Q: Methionine, with its flexible, oily side chain, recurs along one helix of the target, a response regulator receiver domain protein from Nitrobacteraceae. The binder is a nanobody, and both chains are numbered sequentially.

The target: MTIDKPARTVFLVEDEAMIRMMVVDMLEELGFSVAAETGEINEAVKLAGTTDFDVAILDVNVNGKVISPVADVLKARNRPFIFATGYGTQGVPEDYRDRPALQKPFQIESLKQALDTTLRGTA

The starting binder: QVQLQESGGGLVQPGGSLTLSCAASGYGDYTVPMGWFRQAPGKENEGVAAILMSNGRTTYADSVKGRFTISRDNAKDTVYLRMNSLKPEDTAIYYCASLLYSLRTGPVDRYWGQGTQVTVSS

Folding the sequences together gives this model.
Amino acid sequence: MTIDKPARTVFLVEDEAMIRMMVVDMLEELGFSVAAETGEINEAVKLAGTTDFDVAILDVNVNGKVISPVADVLKARNRPFIFATGYGTQGVPEDYRDRPALQKPFQIESLKQALDTTLRGTA
Amino acid sequence: QVQLQESGGGLVQPGGSLTLSCAASGYGDYTVPMGWFRQAPGKENEGVAAILMSNGRTTYADSVKGRFTISRDNAKDTVYLRMNSLKPEDTAIYYCASLLYSLRTGPVDRYWGQGTQVTVSS
Repeated sequence: MTIDKPARTVFLVEDEAMIRMMVVDMLEELGFSVAAETGEINEAVKLAGTTDFDVAILDVNVNGKVISPVADVLKARNRPFIFATGYGTQGVPEDYRDRPALQKPFQIESLKQALDTTLRGTA
Repeated sequence: QVQLQESGGGLVQPGGSLTLSCAASGYGDYTVPMGWFRQAPGKENEGVAAILMSNGRTTYADSVKGRFTISRDNAKDTVYLRMNSLKPEDTAIYYCASLLYSLRTGPVDRYWGQGTQVTVSS
């Protein structure tokens, strides 16, 4: 059997470890692999600058800190990303309000739709 | 209904070791992460370590990496936190926690134990 193309990969930033594990489970069920994951903003900035991946999922608030430094790095690398937010656009950095957002708590189908929509423009 | 019971807290000298246990019941066959949080007096609650009961995947806070190990015993529905090289800064009430979730619906419920005191003092 020949594998026709590699699994698409995700960079995940979510500060709560148990929620992060849940999201990894959902991503793996959808056929993605997780290239990197973190719950810390400083590590997220470093990984955003150095990790190869197809799309990022960014919680808008990481331990009370806004996600802008991570989003800025990903924008500079032209990497697609989706915000995860607790309500509407609350916490989404002003410069990034045109980016996709996924409302928490989300179901696996909502995650799938957000990823499919975001990746459609990068094939 | 998930029930969590911690044990193993106590007083220990700096550099010492302690192992916490958390016995769980009521989660059936669900995929359930379990873990440990701690709260020192006057400080915010901090996640320490977590483990996914189904496959043993772990994660740790940076402040405890290399010193603490989380593990599981699925036959006993128990998670353990082995704490080595303890420092006064590790003094806190340690809480066992779990998250019940479904891939279809996301998070369902959170459960907390009553906490166990760990004191690191010379």

How do they meet?

A: Every structure and outcome here is computed, and none is measured. The binder's CDR loops cover the target's Met18, Met21, Met22 and Met26, with the target's acidic Glu16, Asp25, Glu28 and Glu29 alongside.

Q: How does tyrosine in place of the binder's Leu99, in CDR3, change binding?

A: It erodes predicted binding. Leucine packs against the target's Met18 and Ile19. Tyrosine adds Met22 and a hydrogen bond to Glu16, but the binder's Tyr101 stops packing against target Asp25. The larger ring may unsettle its neighbors.

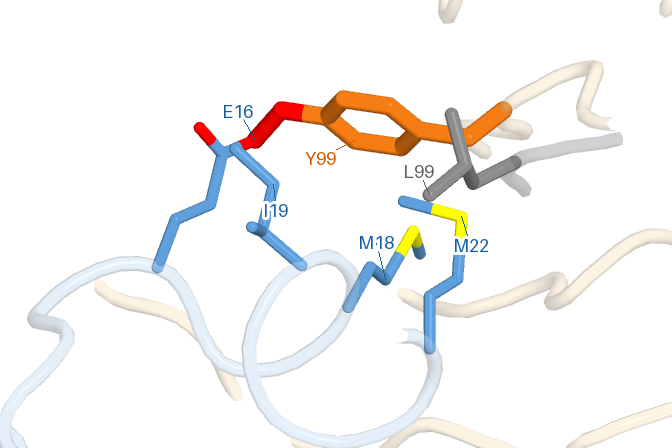
Tyrosine in place of Leu99 near Glu16, Met18, Ile19 and Met22, with old side chains gray, new ones orange and target residues blue. Dashes in these pictures mark polar contacts in a single prediction; the text follows the consensus of the predictions, so the two can differ.

Q: With phenylalanine in place of Leu52, leucine in place of Thr59 and lysine in place of Leu103, is the binder stronger or weaker?

A: Much weaker, by prediction, with no reliable docking. In the starting design, CDR2's Thr59 hydrogen-bonds to target Arg20, and CDR3's Leu103 rests against target Asp25, Met26 and Glu29. No single mutation can be blamed.

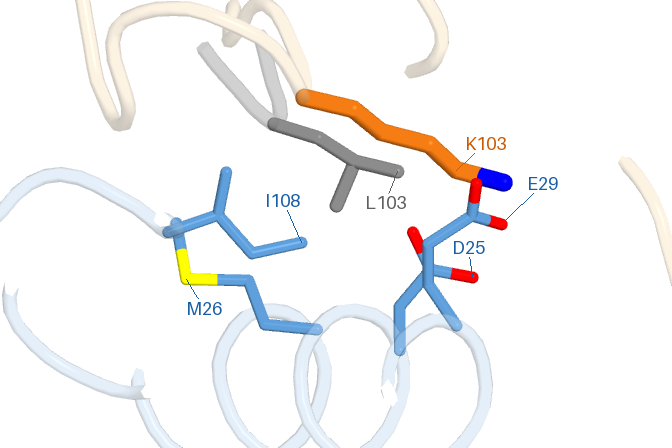
Lysine in place of Leu103, with target Asp25, Met26, Glu29 and Ile108.

Q: What happens when CDR3 carries lysine in place of Leu99, isoleucine in place of Leu103 and phenylalanine in place of Arg104?

A: Predicted binding deteriorates sharply, again without a trustworthy placement. Putting a charge against the target's oily Met18 and Ile19 could be costly, but the three effects cannot be separated.

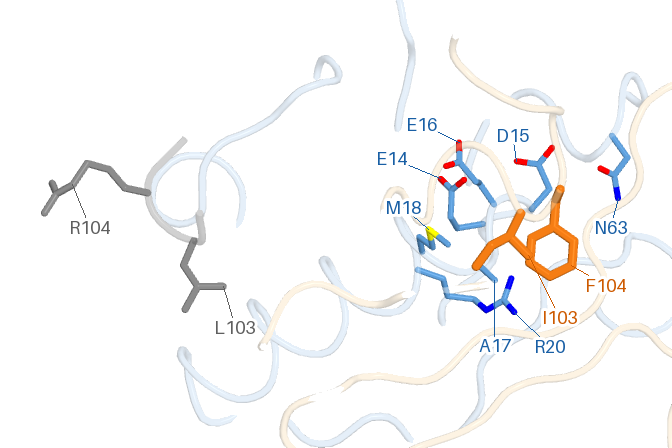
Isoleucine in place of Leu103 and phenylalanine in place of Arg104, overlaid on the earlier pose, with target Glu16, Met18 and Arg20.

Q: How does a variant with tyrosine in place of Val32, isoleucine in place of Pro33 and aspartate in place of Ser102 compare with the running best?

A: It outperforms it in predicted affinity, and all three mutations carry forward. In CDR1, proline meets only the target's Met18, whereas isoleucine also reaches Met21 and Met22. The binder's Arg104 gains a backbone hydrogen bond to target Ile108, while Tyr32 and Asp102 make no lasting contact. Fuller coverage of the methionines may help, though no variant isolates it.

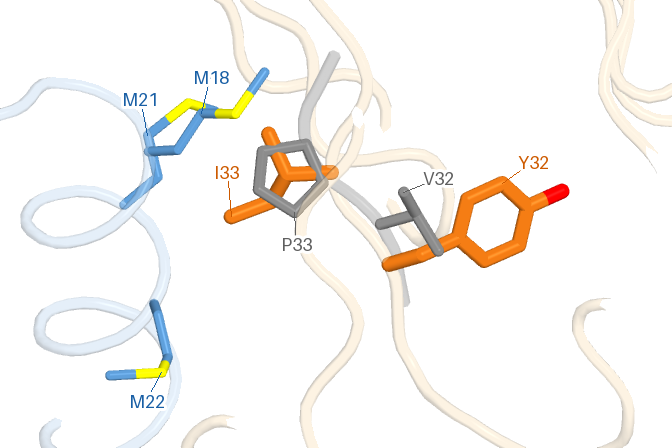
Isoleucine in place of Pro33 and tyrosine in place of Val32, with target Met18, Met21 and Met22.

Q: How do alanine in place of Ser98, glutamate in place of Tyr101 and phenylalanine in place of Thr105, all in CDR3, change binding?

A: They badly erode predicted binding. Tyr101 packs against target Met22 and Asp25 and hydrogen-bonds to the latter. Glutamate does neither, perhaps repelled by the aspartate. The binder's Leu103 also loses packing, and a new backbone hydrogen bond from Phe105 to target Gln107 does not rescue the trio.

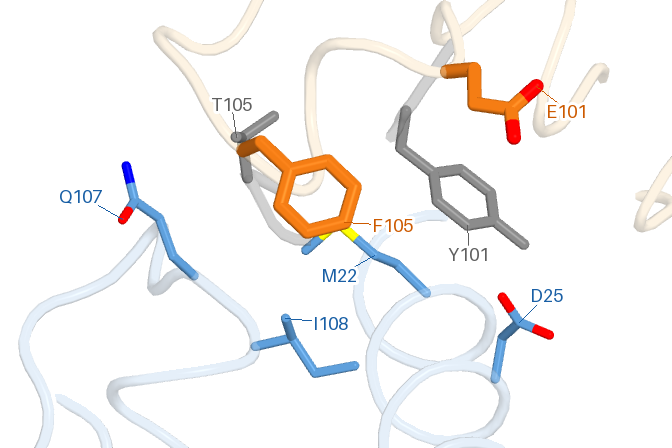
Glutamate in place of Tyr101 and phenylalanine in place of Thr105, with target Met22, Asp25, Gln107 and Ile108.

Q: With isoleucine in place of Arg104, is the binder stronger or weaker?

A: Neither; predicted binding is comparable, and arginine stays. Both residues pack against target Ile108 and bond to it through the backbone, so the charge seems dispensable.

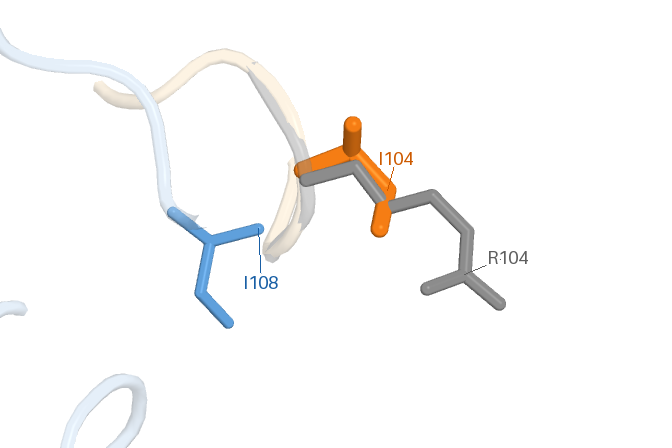
Isoleucine in place of Arg104, beside target Ile108.

Q: What happens when CDR3 carries alanine in place of Leu100?

A: Binding probably improves in the model, and this variant becomes the running best. Neither residue holds a steady contact with the target, so the interface does not explain the gain.

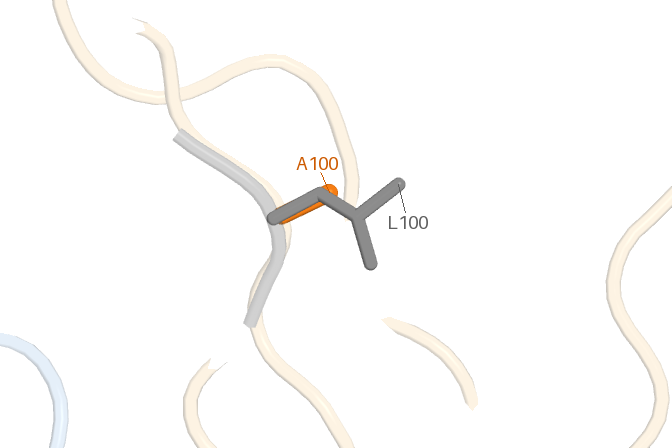
Alanine in place of Leu100, with no target residue close enough to draw.

Q: How does serine in place of CDR3's Gly106 compare with the running best?

A: It falls short in predicted affinity. Serine picks up target Gln107, but the binder's Pro107 leaves target Met22 and Pro105, and Arg104 loses its backbone bond. The loop may need glycine's freedom to bend.

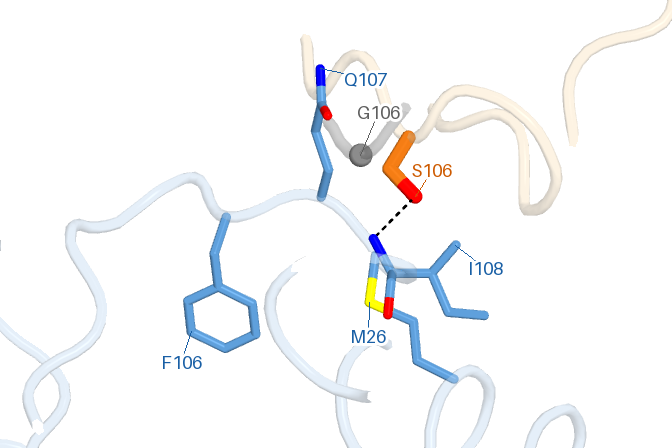
Serine in place of Gly106, with target Met26, Phe106, Gln107 and Ile108.

Q: How does leucine in place of Arg104 change binding?

A: It erodes predicted binding. The backbone bond to target Ile108 disappears. Since isoleucine keeps that bond, loop geometry seems to matter more than charge here.

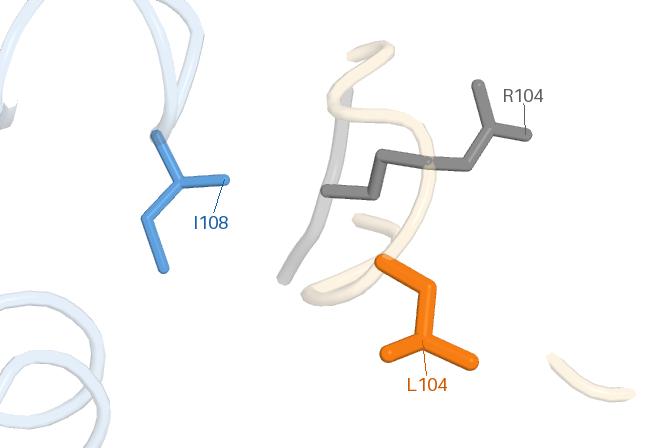
Leucine in place of Arg104, with target Ile108.

Q: With threonine in place of CDR2's Arg57, is the binder stronger or weaker?

A: Far weaker, by prediction. Arginine forms a salt bridge with target Glu28. Threonine, short and uncharged, only grazes target Met21, which suggests the charge pair matters.

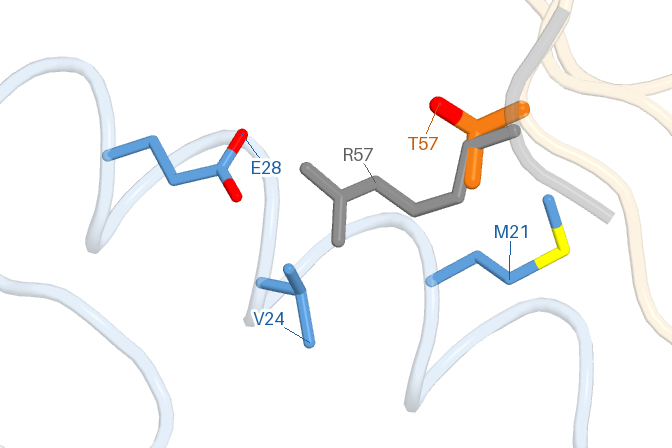
Threonine in place of Arg57, with target Met21, Val24 and Glu28.

Q: What happens when the binder carries asparagine in place of Thr105?

A: Predicted binding stays about level, and threonine remains. Both small polar residues merely brush the target around Gln107, so little seems at stake.

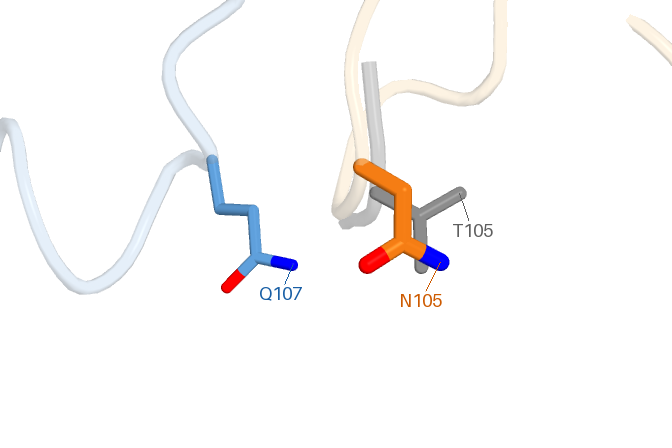
Asparagine in place of Thr105, near target Gln107.

Q: How does a variant with isoleucine in place of Leu52, arginine in place of Tyr101 and tyrosine in place of Arg110 compare with the running best?

A: It falls far short in predicted affinity. The binder shifts, Arg101 finds no steady partner, and Leu103 leaves the target helix. Tyr110 trades a salt bridge with target Glu16 for a hydrogen bond and extra packing. Any of the three mutations could contribute.

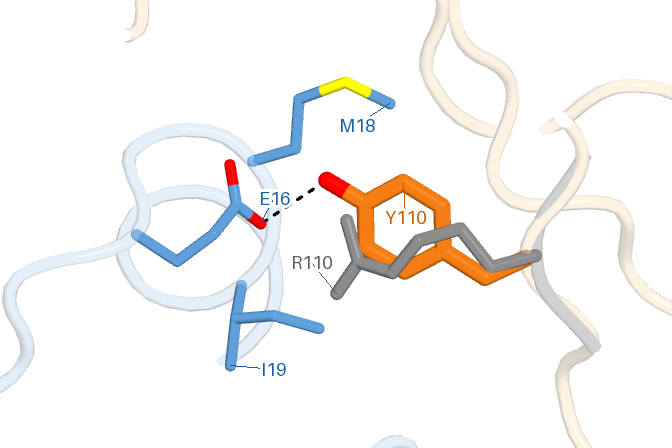
Tyrosine in place of Arg110, with the old binder overlaid on the new pose, near target Glu16, Met18 and Ile19.

Q: How does arginine in place of Ser98 change binding?

A: It severely erodes predicted binding. Both residues just skim target Met18, so the contacts offer no explanation. A long, charged side chain may fit poorly at the base of CDR3.

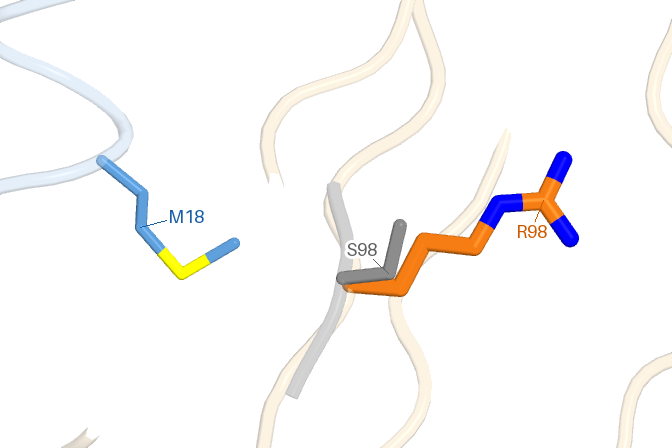
Arginine in place of Ser98, near target Met18.

Q: With lysine in place of Tyr101, is the binder stronger or weaker?

A: Much weaker, by prediction. Lysine might seem suited to target Asp25, yet it loses tyrosine's contacts there and with Met22. The binder's Tyr32 takes up both partners, but Leu103 loses its packing. Glutamate and arginine also lose these contacts, suggesting that the site prefers a ring with a hydroxyl to either charge.

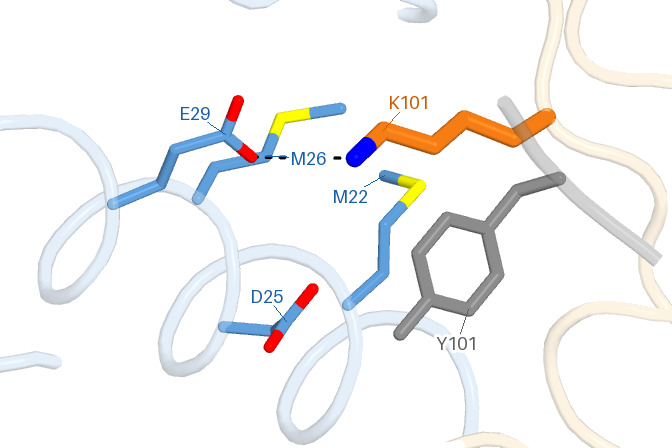
Lysine in place of Tyr101, with target Met22, Asp25, Met26 and Glu29.

Q: What happens with tryptophan in place of Ile33, tyrosine in place of Leu52 and tryptophan in place of Ala97?

A: Predicted binding deteriorates sharply, and no convincing complex emerges. In the running best, Ile33 fits against three target methionines and Leu52 against target Asp25. Three large rings may overcrowd this face, though their separate effects are unknown.

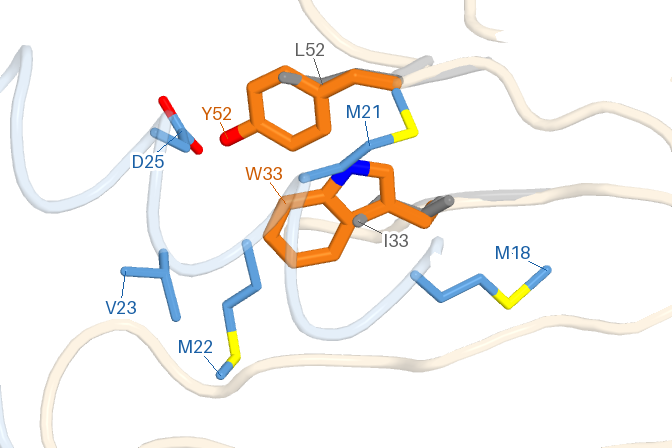
Tryptophan in place of Ile33 and tyrosine in place of Leu52, overlaid on the earlier pose, with target Met18, Met21, Met22 and Asp25.

Q: How does histidine in place of CDR3's Asp102 compare with the running best?

A: It falls short in predicted affinity. Aspartate hardly reaches target Met26 and histidine makes no steady contact, leaving the cause unclear.

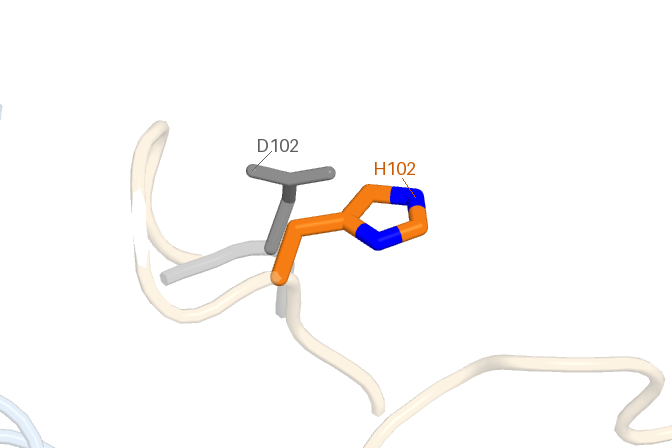
Histidine in place of Asp102, with no target residue within drawing range.

Q: How does threonine in place of Leu99 change binding?

A: It greatly erodes predicted binding. Leucine now covers target Met18, Ile19 and Met22, while threonine only grazes Met18, and the binder's Arg104 loses its backbone bond. Since tyrosine also fares worse, a medium-sized hydrophobic residue appears to fit best.

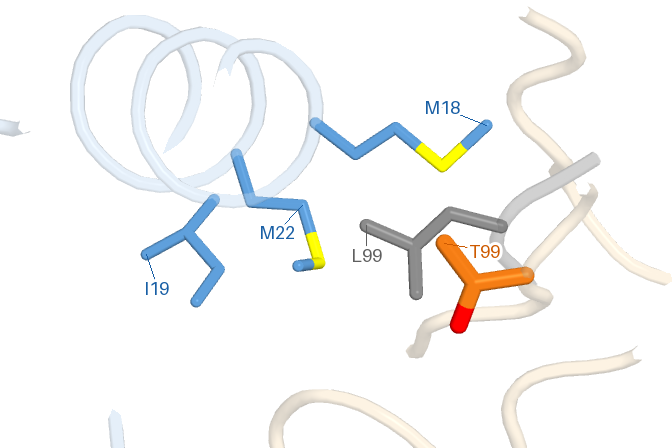
Threonine in place of Leu99, with target Met18, Ile19 and Met22.

Q: With tryptophan in place of Arg57, is the binder stronger or weaker?

A: Far weaker, by prediction. The binder docks differently, with tryptophan against target Met22, Met26, Glu29 and Ile108. As with threonine, the salt bridge to target Glu28 is gone, and packing apparently cannot replace it.

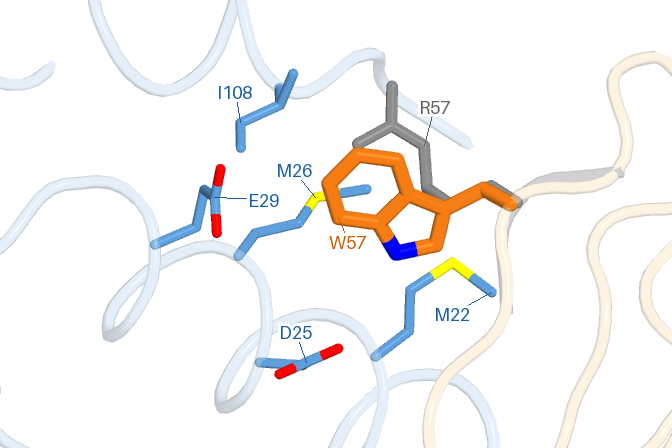
Tryptophan in place of Arg57, with the old binder overlaid on the new pose, near target Met22, Met26, Glu29 and Ile108.

Q: Which design is best overall?

A: The one carrying Tyr32, Ile33, Ala100 and Asp102. It is predicted to bind far better than the start, with a confidently modelled interface.

Its sequence: QVQLQESGGGLVQPGGSLTLSCAASGYGDYTYIMGWFRQAPGKENEGVAAILMSNGRTTYADSVKGRFTISRDNAKDTVYLRMNSLKPEDTAIYYCASLAYDLRTGPVDRYWGQGTQVTVSS

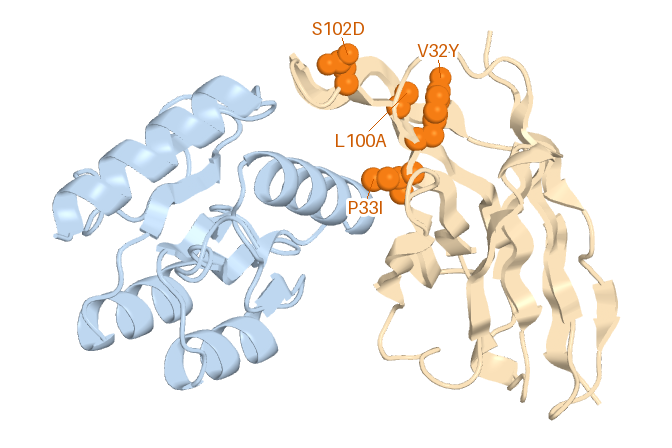
The final complex, with the target pale blue, the binder pale orange and the changed side chains as orange spheres.

Q: What does this target want from a binder?

A: The predictions favor medium-sized hydrophobic side chains over its methionines, as the binder's Ile33, Leu99 and Leu103 provide, and Tyr101 spanning target Met22 and Asp25. At the edges, they favor the binder's Arg57 paired with target Glu28, and the best design also keeps Arg110 against target Glu16. In CDR3, they favor small residues at 98 and 100, aspartate over histidine at 102, and glycine at 106, with position 104 keeping its backbone bond to target Ile108. They disfavor charge at binder position 101, a bulky ring or short polar residue at 99, and giving up the salt bridge at 57, even for more packing.